Student: The target is cobalt-precorrin 5A hydrolase from Nocardiaceae, with the sequence MRKAPGVGKVPEGIWVGVGIRPEASADEIEAALGILDGTDEVLGIATLDRRVDHPALVEVARRRSVPIRGFAATDLAAVAVPTPSERVRDAVGSPAVAEAAAILAAGGGPLVVPKRSYRSVTVAAARKVS

The starting minibinder is MREFRRFVRSLFRQHRRNFGERIVFRVVRREGRKLRRLIRKRRREYLREGRMSRRLRRRFADDFWEIVFDVVDFN

Predicted structure:
Amino acid sequence: MRKAPGVGKVPEGIWVGVGIRPEASADEIEAALGILDGTDEVLGIATLDRRVDHPALVEVARRRSVPIRGFAATDLAAVAVPTPSERVRDAVGSPAVAEAAAILAAGGGPLVVPKRSYRSVTVAAARKVS
Amino acid sequence: MREFRRFVRSLFRQHRRNFGERIVFRVVRREGRKLRRLIRKRRREYLREGRMSRRLRRRFADDFWEIVFDVVDFN
Repeated sequence: MRKAPGVGKVPEGIWVGVGIRPEASADEIEAALGILDGTDEVLGIATLDRRVDHPALVEVARRRSVPIRGFAATDLAAVAVPTPSERVRDAVGSPAVAEAAAILAAGGGPLVVPKRSYRSVTVAAARKVS
Repeated sequence: MREFRRFVRSLFRQHRRNFGERIVFRVVRREGRKLRRLIRKRRREYLREGRMSRRLRRRFADDFWEIVFDVVDFN
């Protein structure tokens, strides 16, 4: 793969998508984020637009100095997941909020961490594309 | 009334397409009361406005998909 010099492989960060219930705590969100291994730079947290003001999520984003992006449920429902085998296309092939939000925030980039759930929180990650 | 029913059918058609029949059945079984209440509420709004306005469609779709996602994300 040959691109312009100095930009052949840029270490693009990830967008972390989250699905959270109203009762989710900041500790639960932090624990769920820990599932992601944390090797990539987190560019921001994406979620359902009705959740962007959730106090626990706001606190976590503040601690991590990252923005929160919200998306309407209708827009999340329209996201197609470019899955590796399409075998995920049966009952669970379409994205959850966490997966869809991560993909949209990342500009349609690949899902690099599929949905993982912990108590009242679901997380996923997608790699930013330009 | 055709406009309203067509829109409701389109939401379920999209749901079925996105998640498959098994998940549609599960959402209906678990959240059927909430879905029926939502449909009745939006039907009343439709009858008052006389049309399926863009705003009504958006509010209806958003609430519908939130019900679906509560089942999909946490079950």

Tutor: Every structure and binding outcome here comes from computation, not from experiment.

Student: Does N18R+D62N+E66N loosen the binder's hold on the target?

Tutor: No, the predicted hold becomes firmer, and this candidate becomes the parent. In the binder's first helix, N18 hydrogen-bonds to the backbone of target A77. The longer R18 also reaches the backbone of target L76, V79 and P95, plausibly because arginine can donate to several carbonyls at once.

In the binder's third helix, N62 bonds to the backbone of target A73, whereas D62 bonds to target T74. N66 rests against target R50 without the salt bridge of E66. Binder D63 also loses its bridge to R50, while binder D70 gains one to target R51. With the substitutions made together, none can take sole credit.

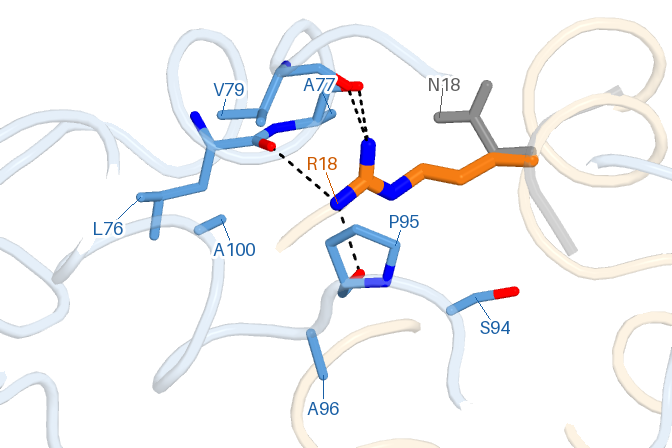
N18R near target L76, A77, V79, S94 and P95, with the old side chain gray, the new one orange and target residues blue. These views use one predicted model apiece and draw its polar contacts as dashes; only those that persist from model to model count as bonds in the text.

Student: What would you expect R18N+N62D+W65F to do to binding?

Tutor: Weaken it, by the prediction, so the parent stays. Binder N18 keeps only the bond to the backbone of target A77. In the third helix, F65 touches target A73 and A77 but loses the contact W65 has with T74. Binder D62 and D63 form salt bridges with target R50 as the bridge to R51 disappears, so regaining those charge pairs apparently cannot offset the losses.

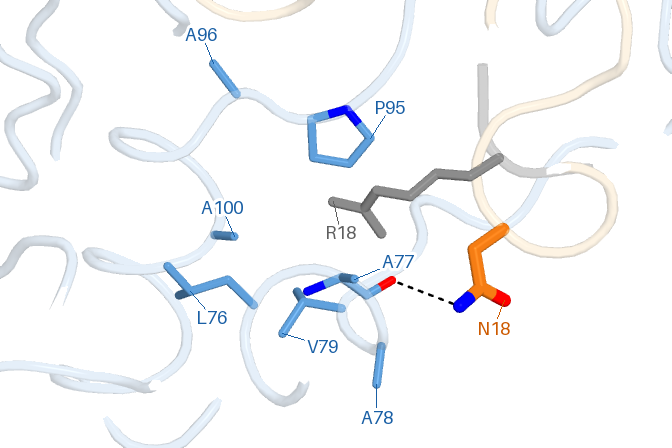
R18N beside target L76, A77, V79 and P95.

Student: Would the F19Y candidate bind more weakly than the parent, or more strongly?

Tutor: Probably neither; the two are computed to be roughly equal, and the parent is kept. F19, in the binder's first helix, lies against target S94. Tyrosine keeps that contact, adds packing on target P95 and hydrogen-bonds to its backbone. Binder R18 meanwhile loses its own bond to P95, and some third-helix packing goes, so gains and losses may cancel.

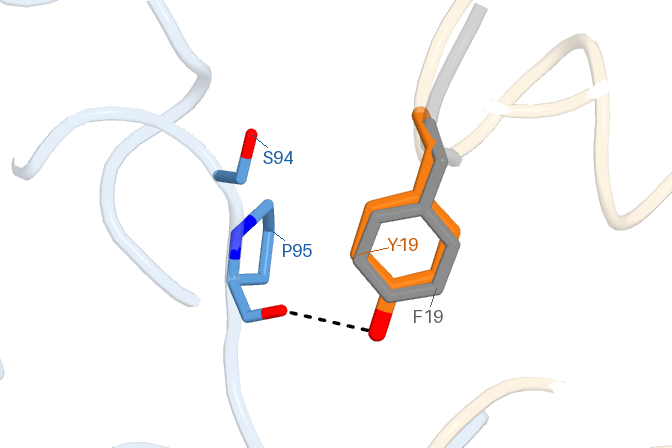
F19Y with target S94 and P95.

Student: Is R17L+R58H+N62L bad news for binding?

Tutor: Yes, predicted binding falls, and the candidate is dropped. Binder position 17 has no lasting target contact with either residue, and 58 only grazes target T74. L62 packs against T74, but its hydrocarbon side chain cannot hydrogen-bond, and the link to the backbone of target A73 goes. Binder R18 also loses its main-chain bond to target S94. Those losses may contribute, though no substitution is isolated.

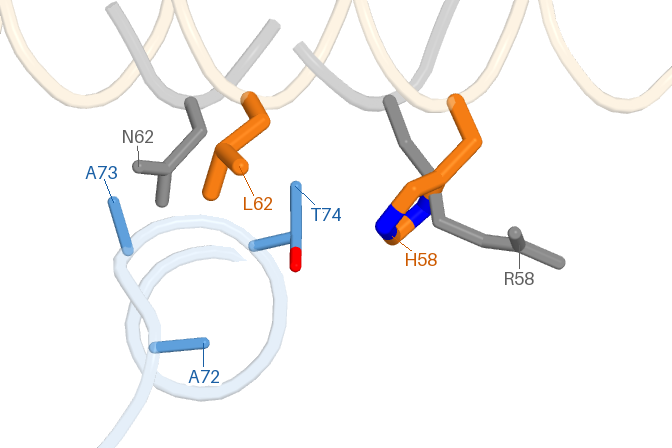
N62L and R58H near target A72, A73 and T74.

Student: Could A61H boost binding?

Tutor: No, it is predicted to reduce binding sharply, leaving no reliable model of the complex. A61, in the binder's third helix, just brushes target T74. A histidine ring may be too bulky there, but so faint a contact does not explain the result. The parent keeps alanine.

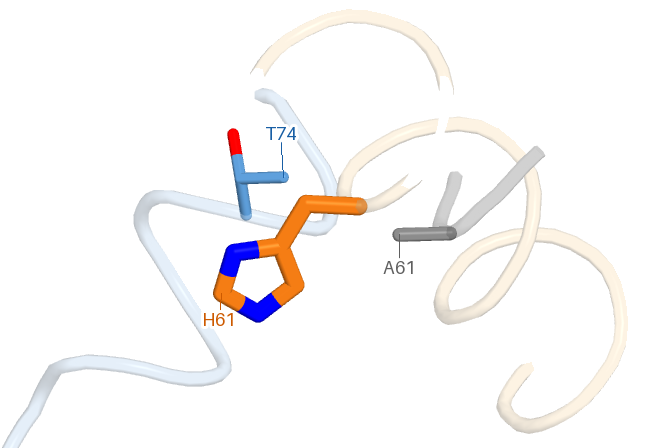
A61H next to target T74.

Student: Does W65F alone reduce the hold?

Tutor: Yes, the predicted hold is greatly reduced, with no convincing placement of the binder, so W65 stays. Its broad indole lies over target A73, T74 and A77, small helix residues that a phenyl ring may cover less well. F65 does find a placement alongside R18N+N62D, though, so the size of the penalty seems to depend on context.

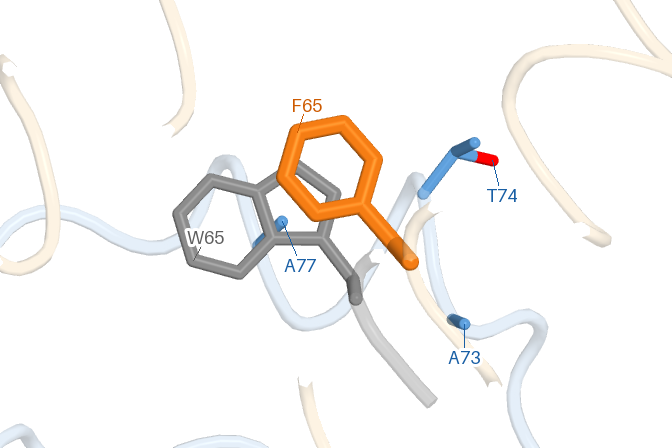
W65F with target A73, T74 and A77.

Student: What should R18Y do to the strength of binding?

Tutor: Weaken it greatly, according to the model, which cannot dock this candidate with confidence. Binder R18 bonds to the backbone of target L76, A77, V79 and P95. Tyrosine offers a rigid ring and a lone hydroxyl, which presumably cannot replace a flexible arm carrying several donors. Arginine remains.

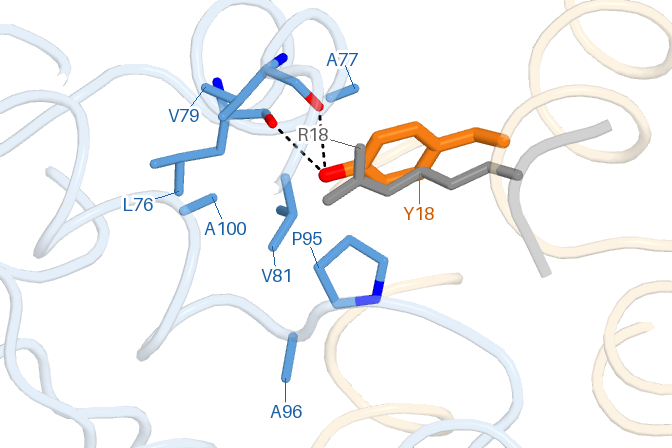
R18Y among target L76, A77, V79, V81 and P95.

Student: Would D73K bind more weakly or more strongly than the parent?

Tutor: More weakly, the prediction says, so it is not kept. D73, at the end of the binder's third helix, packs on target V97 and hydrogen-bonds to its backbone, while its own main chain bonds to target T122. Lysine gives these up for packing and a backbone bond at target I20, and brings its positive charge near target R51. I infer that the V97 site wants a hydrogen-bond acceptor, and that repulsion adds to the cost.

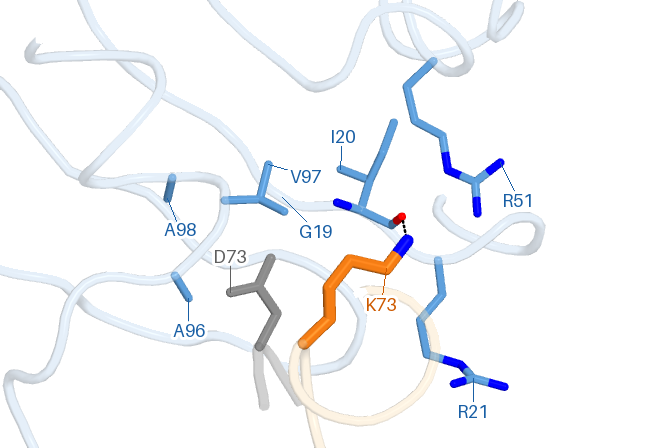
D73K near target I20, R21, R51 and V97.

Student: Is R17E+N62M+V72W bad for binding?

Tutor: Yes, very bad in the prediction, and no trustworthy complex emerges. In the parent, binder R17 makes no steady contact, N62 bonds to the backbone of target A73, and the main chain of binder V72 bonds to target K115. Methionine could forfeit the A73 bond, and tryptophan could crowd the interface, but the cause cannot be singled out. None is carried forward.

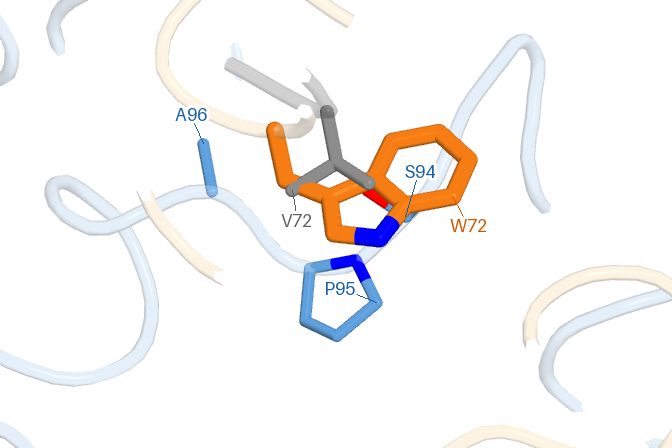
V72W beside target S94, P95 and A96.

Student: Could E21A+R58E+N62Q improve binding?

Tutor: No, predicted binding stays about level, and the parent is unchanged. A21, in the binder's second helix, gains a main-chain bond to target E86, while E58 loses the faint contact with target T74. Binder Q62 only skims target A72, A73 and T74, and binder R18 loses its bond to target V79. The bond from N62 to A73 thus looks dispensable, at least in this combination.

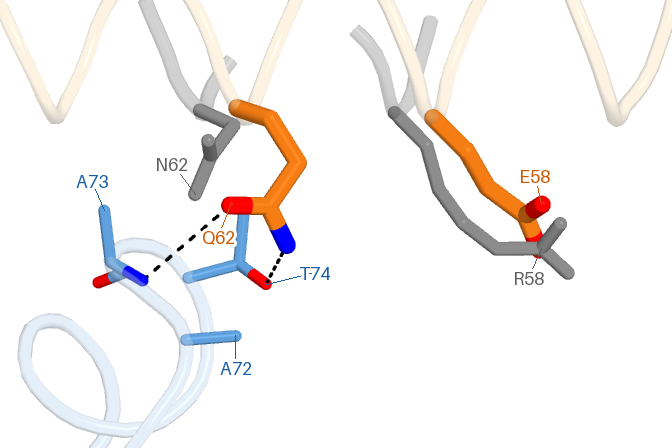
N62Q and R58E near target A72, A73 and T74.

Student: Does W65K loosen the hold?

Tutor: Yes, the modelled hold is far weaker, with no dependable bound arrangement, and the candidate is discarded. Lysine puts a narrow, charged chain where the binder's indole covers target A73, T74 and A77. Taken with W65F, this suggests the patch favors a broad, largely nonpolar face.

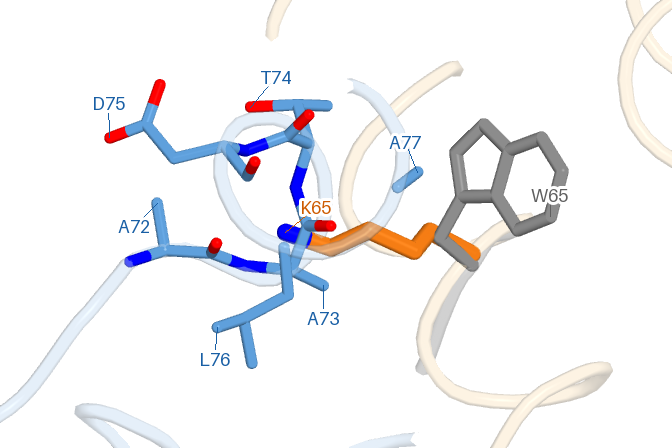
W65K, laid onto the parent's pose, with target A73, T74, L76 and A77.

Student: What do you expect from D70F?

Tutor: Weaker predicted binding, so aspartate stays. D70, in the binder's third helix, forms a salt bridge with target R51. Phenylalanine cannot pair with that charge and only grazes target R21, so it appears to surrender a useful interaction for very little packing.

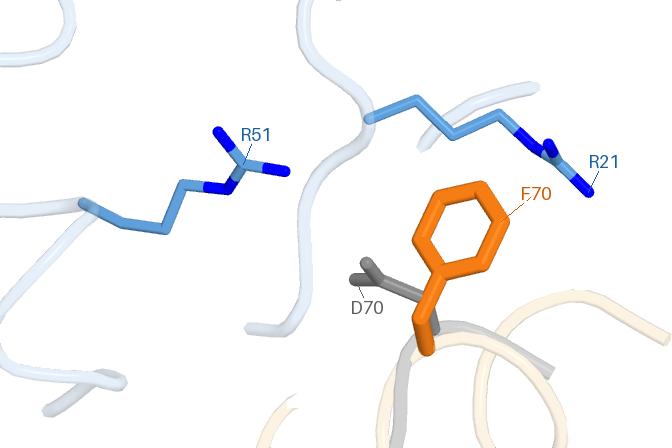
D70F with target R21 and R51.

Student: Would D73E be weaker than the parent, or stronger?

Tutor: Much stronger, by the prediction, and it becomes the new parent. Binder E73 keeps the aspartate's packing and backbone bond at target V97, and adds a bond to the backbone of A98. It also packs against target T122 and hydrogen-bonds to it, while its main-chain bond shifts from T122 to target K115. Elsewhere, binder F19 gains contact with target P95, and binder F74 with T122.

The charge is unchanged, so the extra methylene probably lets the carboxylate reach the backbone amides more fully. That also fits D73K, which has length but lacks the acceptor.

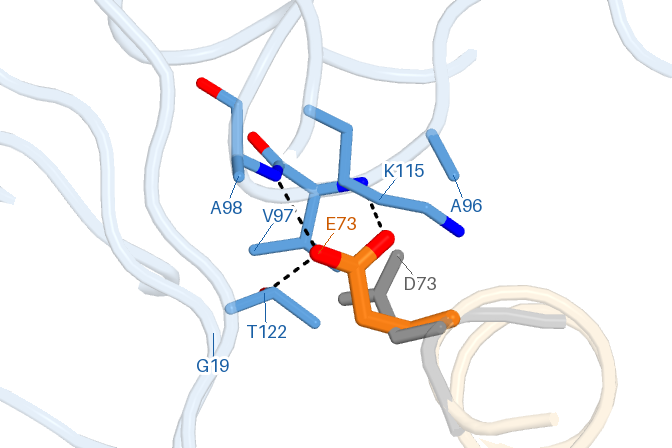
D73E with target V97, A98, K115 and T122.

Student: Is F19L bad news?

Tutor: Yes, predicted binding drops steeply, so F19 is retained. In the current parent, its ring lies across target S94, P95 and A96. Leucine loses that packing and makes only a main-chain bond to target R89. Binder E73 and F74 also lose, respectively, a hydrogen bond and packing at target T122. Since tyrosine is tolerated in the earlier parent, this loop seems to want a flat aromatic ring.

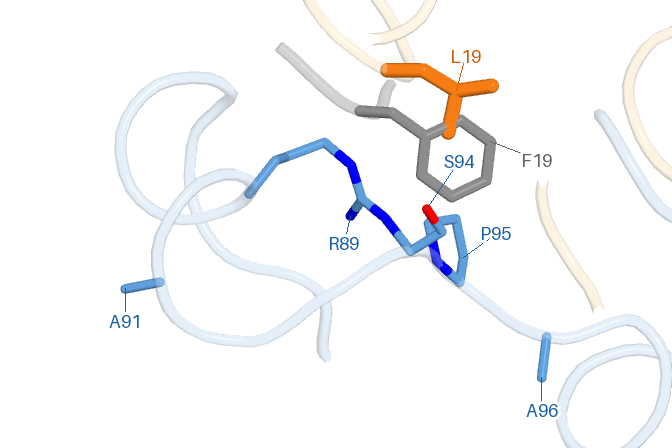
F19L near target R89, S94, P95 and A96.

Student: Could R18N+A61M+F69K boost binding?

Tutor: No, it is expected to reduce binding severely, and the binder has no credible placement. The candidate shortens binder R18, enlarges A61 beside target T74, and puts a charge at binder 69, where phenylalanine nestles among target A73, L76, A77, A96 and V97. Each could plausibly hurt, but their shares are unknown. The parent stands.

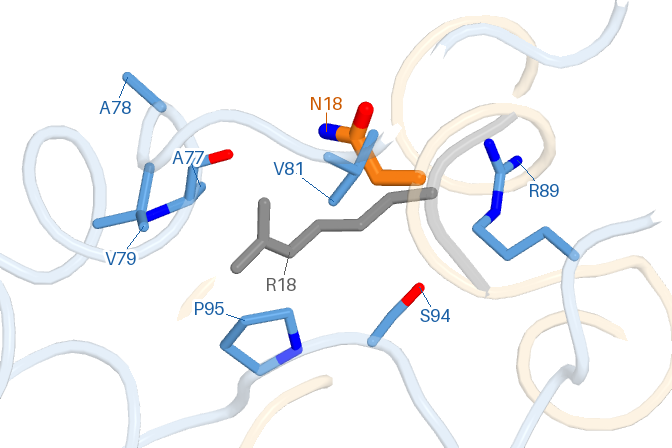
R18N, laid onto the parent's pose, near target A77, V79, S94 and P95.

Student: Does F69L reduce the hold?

Tutor: No, the predicted hold is about the same, and the parent keeps F69. Leucine still packs on target A73, L76 and A96, but not A77 or V97. Binder N66 picks up target A73 and binder V72 picks up A96, while F19 loses target P95. Neighbors may compensate for the smaller side chain, so nonpolar character seems to matter more here than aromaticity.

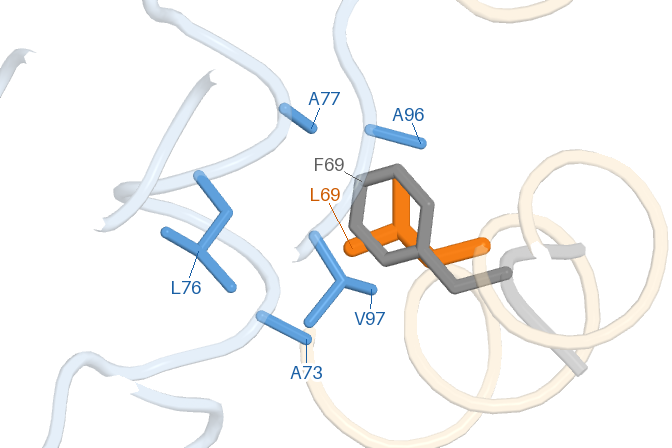
F69L among target A73, L76, A77, A96 and V97.

Student: Which design is best overall?

Tutor: The one carrying N18R+D62N+E66N+D73E, which has a confidently modelled interface and is predicted to bind far better than the start: MREFRRFVRSLFRQHRRRFGERIVFRVVRREGRKLRRLIRKRRREYLREGRMSRRLRRRFANDFWNIVFDVVEFN

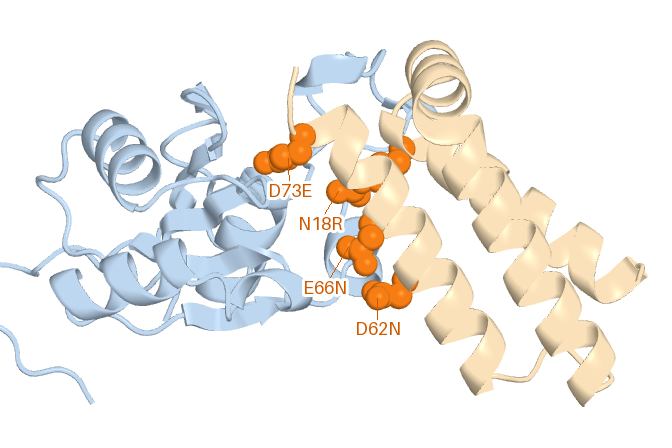
The final complex, with the target pale blue, the binder pale orange and side chains that differ from the start as orange spheres.

Student: What does this target want from a binder?

Tutor: The predictions favor polar side chains that reach its backbone: arginine at binder 18 for target L76, A77, V79 and P95, and glutamate at binder 73 for target V97 and A98. They also favor an aromatic ring at binder 19 over the target's S94 to A96 loop, tryptophan at 65 over its A73 and A77, and phenylalanine or leucine at 69 against its L76 and A96. Binder F74 packs around target I20, R21 and S120 to T122, though no substitution tests it. Aspartate at binder 70 is favored in the earlier parent, but its salt bridge is not seen in the final model.

On the binder, the predictions argue against tyrosine at 18, leucine at 19, histidine at 61, phenylalanine or lysine at 65, phenylalanine at 70 and lysine at 73.